Substitutions in a minibinder against the thiosulfate sulfurtransferase GlpE

The target is the bacterial thiosulfate sulfurtransferase GlpE.

Target sequence: MTVKPMHYKCIHVQEAQELLNDPGTVIVDIRDKVSFQAGNIPNSINLSNEDIVDFLDSTDRKAPLLIYCYHGINSKDAAEYFVNNGFHTVFSLDGGYSEFSQQKL

Starting binder sequence: NEEEMDREIDIDEILTEEFQEELKRRMRELGEDEIAENLDKVFDIALRARPRTYRQLRSLIRFLLFILQPDAKPEQKDKVLRVVDEQVRRKAAQ

Computed backbone of the complex, before any changes:
């Protein structure tokens, strides 16, 4: 039985609904500022507009972290960084904002 | 190697002024002028974030390059990481 390393989890929008609605979830948008301003997931924080060091210093490592980009590819690299920097529960949103914005809620 | 990736580093010994200029020069020589222009921001953030292991440094640089160069292809970003890998090994070994 191989030992699985510590990794983030990939989830789709439907799976993410409880996380997205939980006020304890830290939702991180890694897209550029213009994209964020044009439309974003409610309550998300845009890291392109944040001082990353200040974010790291002010964010509870035990809080669930959900990271998204436009299509769900680049958020995997960000998620890998955060899990390597002591965040206990890290998710990458498959399909990114593109799939989130297409769903009918 | 997982053991090598978990080694402690001293970020001040890795990202010396000389290495920062070396990395920018090598990126320009490889035709990666836009990446070279963004490296000062990468260095500033990495020095302030204080990664303590090789894995933390490597993953931080990859993450920052995705933020700052979203259009760059993986092989372009890998050029940066290879030079950083060389520096970490130089400082860790003879």

All structures and binding outcomes described here are computed predictions, not measurements.

Trial 1 changes Ile45 to Leu in helix 3 and Ile67 to Phe in helix 4 of the starting binder, the initial reference. Ile45 grazes target Ile52 and Val53, and Ile67 grazes target Ser48 and Ile52. Computed binding stays about level, and neither substitution is kept. Leu45 meets target Asn49 and Phe67 covers target Ile30, Leu47, Ser48, Asn49 and Ile52, but the added contacts bring no evident gain.

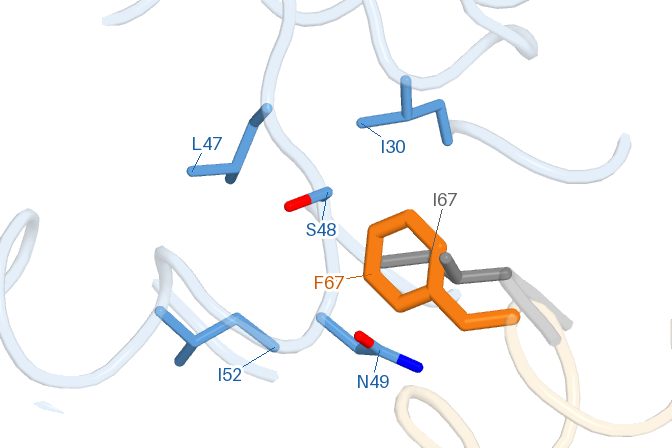
Binder Ile67 to Phe, with the old side chain gray, the new one orange, and target Ile30, Leu47, Ser48, Asn49 and Ile52 blue. Here and below, any dashes link polar atoms that lie close in one sampled model; the description keeps to bonds found in a majority of the models.

In trial 2, Ser59 to Ala alters a helix 4 residue that rests against target Tyr81. Predicted affinity decreases. The variant cannot be placed reliably on the target, so a role for the lost hydroxyl is only an inference.

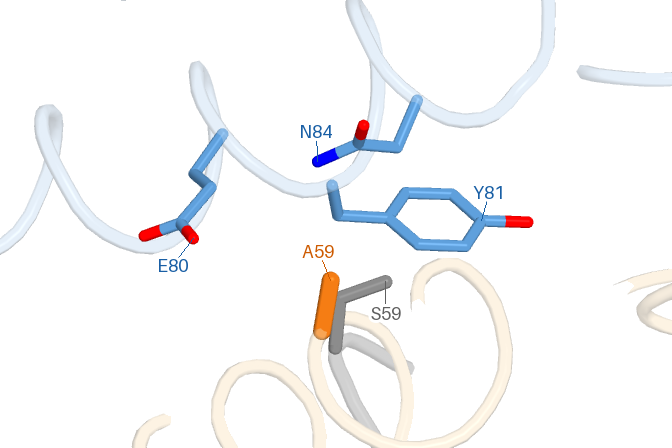
Binder Ser59 to Ala, with target Glu80, Tyr81 and Asn84.

The neighboring binder residue also lies against target Tyr81, and trial 3 changes it, Leu60 to Gln. This is predicted to destabilize the complex. No dependable pose emerges, but a polar amide plausibly suits the aromatic ring less well than leucine does.

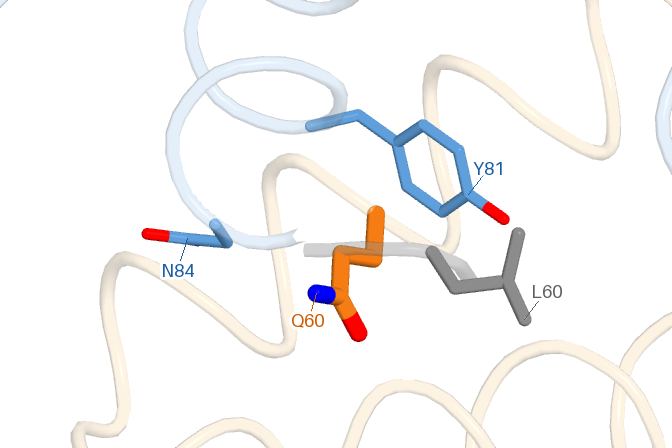
Binder Leu60 to Gln, with target Tyr81 and Asn84.

Trial 4 combines Arg48 to Asp in helix 3 with Phe66 to Arg in helix 4, where the old residues touch target Val53 and Asn74, respectively. Computed binding goes down sharply. Both substitutions alter charge at the interface, but the modelled arrangement is uncertain and neither can be singled out.

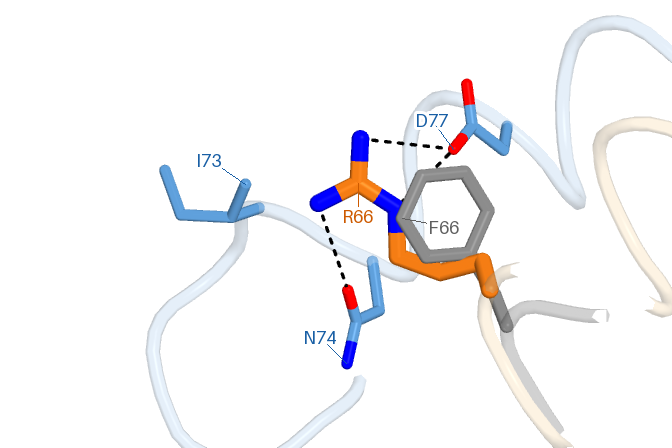
Binder Phe66 to Arg, with target Ile73, Asn74 and Asp77.

Trial 5 tests Phe63 to Met in helix 4, where the ring sits among target Ile52, Ala78, Tyr81 and Phe82. Predicted affinity increases greatly, and the variant becomes the reference. Met63 retains the contacts with Ala78, Tyr81 and Phe82, while binder Ile67 settles against target Leu47 and Ser48. A long, flexible side chain probably fits this hydrophobic patch better than a rigid ring.

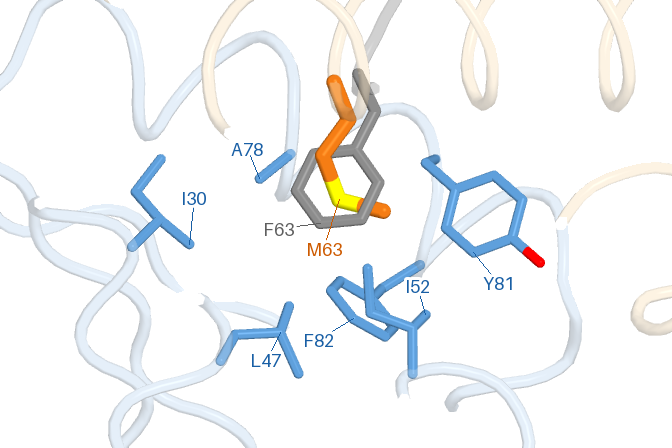
Binder Phe63 to Met, with target Ile52, Ala78, Tyr81 and Phe82.

Trial 6 pairs Ile45 to Ala with Gln56 to Leu. Ile45 lightly touches target Ile52 and Val53, while Gln56, in helix 4, lies against target Asn84 and hydrogen bonds to its backbone. The pair is predicted to be very harmful. There is no reliable pose to inspect, but leucine's side chain cannot form that bond and alanine offers less nonpolar surface, so either could contribute.

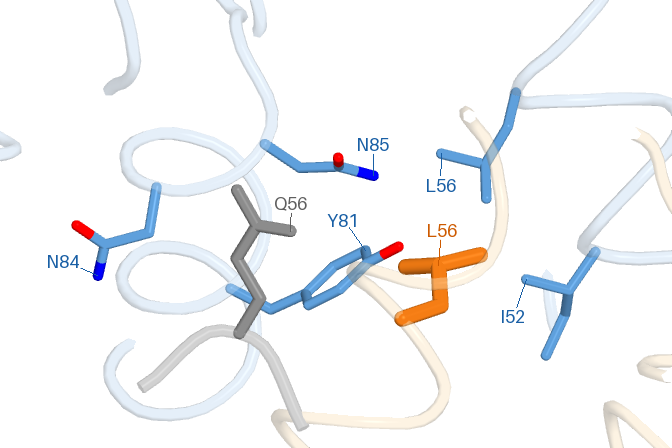
Binder Gln56 to Leu, laid onto the reference's pose, with target Tyr81, Asn84 and Asn85.

In trial 7, Gln56 to Asn accompanies Phe66 to Gly. Gln56 bonds to target Asn84, and Phe66 in this reference contacts target Ile30, Tyr70 and Asn74. Computed binding goes up, and both substitutions enter the reference. Asn56 hydrogen bonds to target Asn85, and the Gly66 backbone to target Asn74. Binder Ser59 gains a hydrogen bond to target Asn84 and Met63 reaches target Ile52, although Arg48 loses a salt bridge to target Asp51. Removing the ring may let helix 4 sit closer, but this trial does not separate the two substitutions.

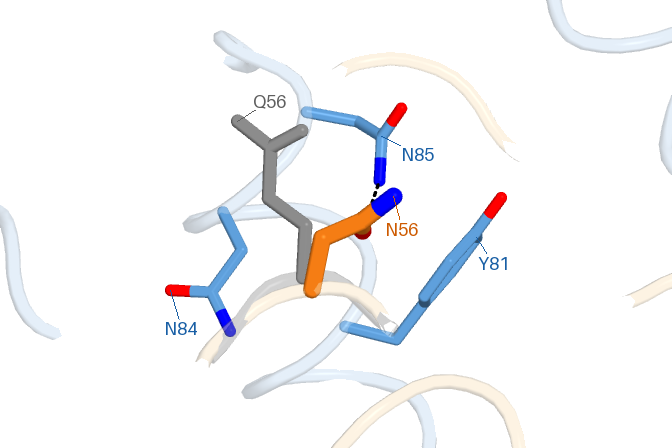
Binder Gln56 to Asn, with target Tyr81, Asn84 and Asn85.

Trial 8 changes Gly66 to Ile, at the point where the binder backbone bonds to target Asn74. The substitution is predicted to destabilize the complex severely. Ile66 touches target Asn74 and Asp77, but the hydrogen bond disappears, as do the contacts of Ser59 with target Tyr81 and of Met63 with target Ile52. The branched side chain seems to wedge the helix out of place.

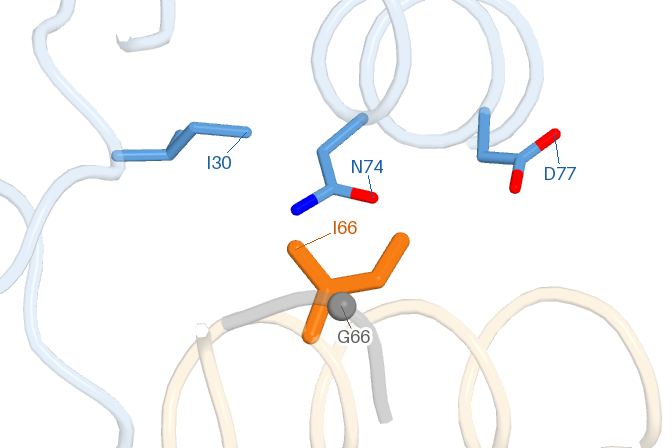
Binder Gly66 to Ile, with target Ile30, Asn74 and Asp77.

Trial 9 joins Pro51 to Ile with Asn56 to Gln. Pro51, in a binder loop, skims target Asn84 and Asn85, and Asn56 bonds to the latter. The pair is predicted to be helpful and is carried into the reference. Gln56 recovers its bond to the target Asn84 backbone, while Ile51 makes no lasting target contact. Binder Arg50 gains a salt bridge to target Asp57, and Ile45 presses against target Ile52. Replacing proline may let the loop adjust, though the restored glutamine could equally account for the gain.

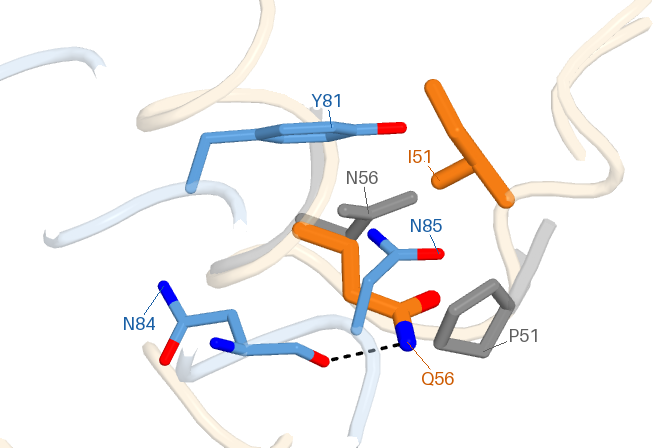
Binder Asn56 to Gln and Pro51 to Ile, with target Tyr81, Asn84 and Asn85.

In trial 10, Ala49 to Ile enlarges a binder loop residue in faint contact with target Val53 and Tyr81. Predicted affinity is essentially unchanged, and the reference stands. Ile49 reaches target Leu56, a gain perhaps offset by losses that include the binder's Arg50 salt bridge.

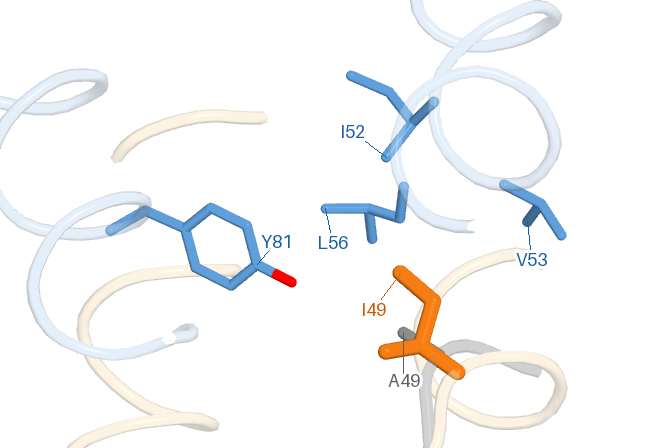
Binder Ala49 to Ile, with target Ile52, Val53, Leu56 and Tyr81.

Trial 11 combines Gln56 to Glu, at the contact with target Asn84, and Glu75 to Gln, at a helix 5 position with no persistent target contact. The pair is predicted to be harmless but offers no gain and is not kept. Glu56 lies against target Tyr81 and hydrogen bonds to target Asn85, which may compensate for the lost bond. Gln75 remains unengaged.

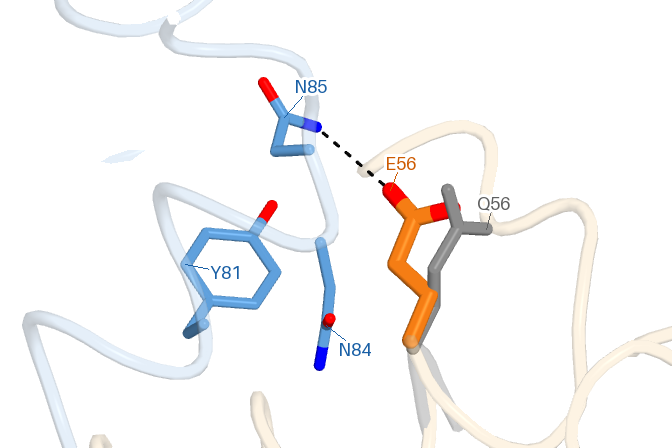
Binder Gln56 to Glu, with target Tyr81, Asn84 and Asn85.

Trial 12 changes Lys41 to Glu and Ile45 to Tyr in helix 3. Lys41 only brushes target Asn49, whereas Ile45 sits against target Asn49 and Ile52. Computed binding goes down. Tyr45 trades Ile52 for target Glu50, and Glu41 holds no target contact. The cost may come from lost hydrophobic packing or from added negative charge near an acidic surface.

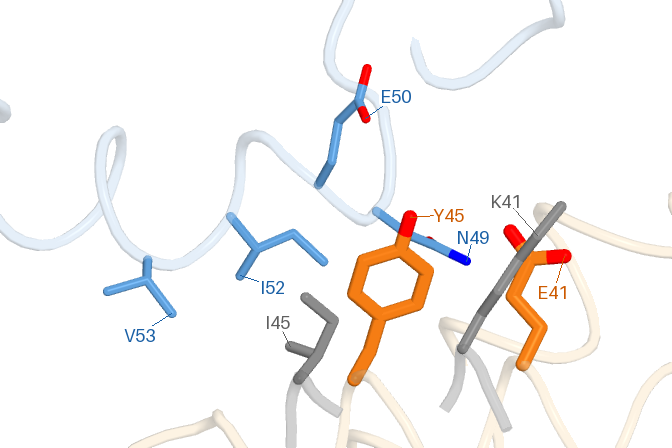
Binder Ile45 to Tyr and Lys41 to Glu, with target Asn49, Glu50, Ile52 and Val53.

In trial 13, Arg55 to Leu accompanies Ser59 to Ala in helix 4. Arg55 touches target Asn84, while Ser59 hydrogen bonds to that residue and contacts target Glu80 and Tyr81. Together the substitutions are predicted to be harmful. Leu55 still touches Asn84, but Ala59 keeps only Tyr81. The missing hydroxyl is a likely contributor, in line with trial 2.

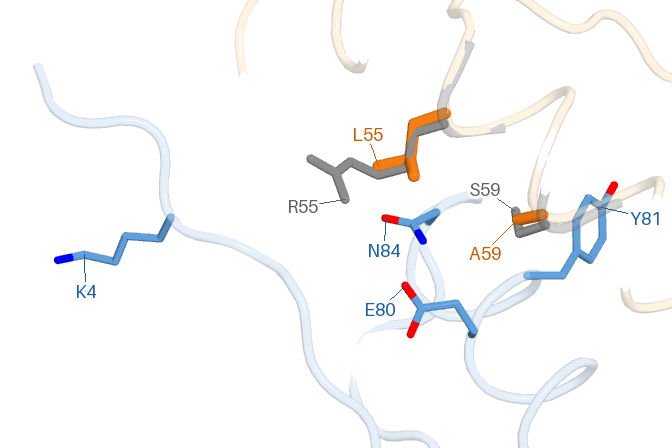
Binder Ser59 to Ala and Arg55 to Leu, with target Lys4, Glu80, Tyr81 and Asn84.

Trial 14 pairs Asp6 to Trp, at a helix 1 position without regular target contact, with Arg55 to Tyr, beside target Asn84. Predicted affinity decreases steeply. Trp6 stays unengaged, and Tyr55 hydrogen bonds to Asn84 while binder Gln56 loses its packing there. These modest shifts do not explain so large a drop.

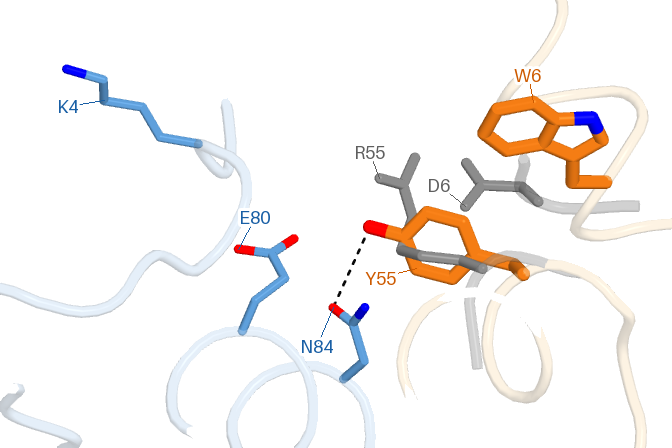
Binder Arg55 to Tyr and Asp6 to Trp, with target Lys4, Glu80 and Asn84.

Trial 15 tests Met63 to Thr, where methionine spans target Ile52, Ala78, Tyr81 and Phe82. Computed binding goes down by a wide margin. Thr63 hydrogen bonds to the backbone of target Asp77 and Ala78 but packs against Ala78 alone. It is probably too short and polar to fill the patch.

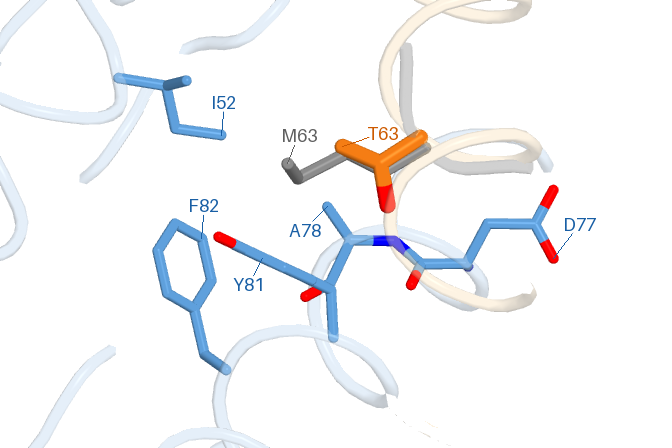
Binder Met63 to Thr, with target Ile52, Asp77, Ala78, Tyr81 and Phe82.

Trial 16 combines Gln56 to Glu with Gly66 to Phe, replacing residues that hydrogen bond to target Asn84 and Asn74, respectively. The pair is predicted to destabilize the complex strongly. The binder shifts on the target: Glu56 bonds to target Asn85, Phe66 finds no stable partner, and Met63 loses target Phe82. Because Glu56 is tolerated in trial 11, bulk at position 66 is the likelier cause.

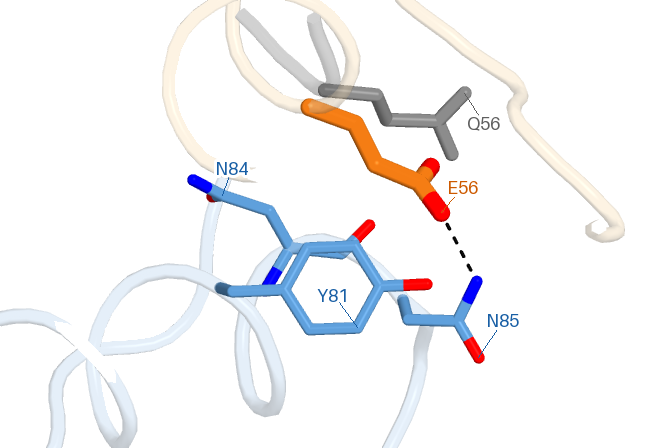
Binder Gln56 to Glu, with target Tyr81, Asn84 and Asn85.

The best design is the reference from trial 9. It differs from the start by Pro51 to Ile, Phe63 to Met and Phe66 to Gly, and it has much higher predicted affinity and a confidently modelled interface.

Final binder sequence: NEEEMDREIDIDEILTEEFQEELKRRMRELGEDEIAENLDKVFDIALRARIRTYRQLRSLIRMLLGILQPDAKPEQKDKVLRVVDEQVRRKAAQ

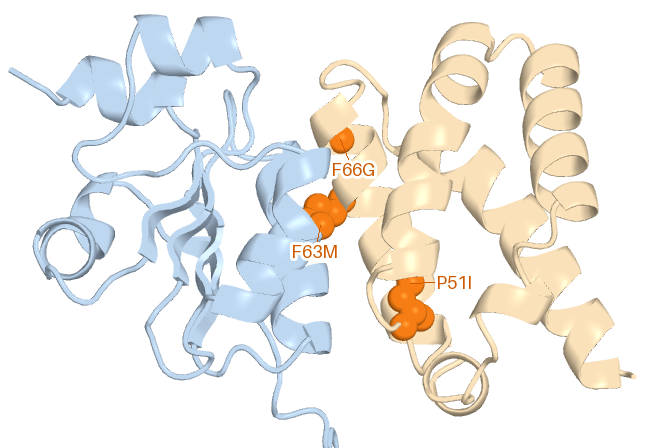
The whole final complex, with the target pale blue, the binder pale orange and the side chains that differ from the start as orange spheres.

The predictions favor a binder whose helix 4 lies close against the target helix running through Asn74 to Asn85. Binder position 63 does best with a long, flexible hydrophobic side chain against target Ile52, Ala78, Tyr81 and Phe82, with methionine far ahead of phenylalanine and threonine. Glycine is favored at position 66, where the backbone bonds to target Asn74. Around target Tyr81 and Asn84, the preferences are a small hydroxyl at binder position 59, leucine at 60, and a hydrogen-bonding side chain such as glutamine at 56. In the final model, binder Ile45 adds packing on target Asn49 and Ile52, and salt bridges link binder Arg50 to target Asp57 and binder Arg62 and Lys77 to target Asp77.

The predictions argue against bulk at binder position 66, a short polar residue at 63, alanine at 59 and glutamine at 60. Tyrosine at 45 or 55 and leucine at 56 are also suspect, though each appears only alongside another substitution. Extra contacts at the edge of the interface do not by themselves raise computed binding.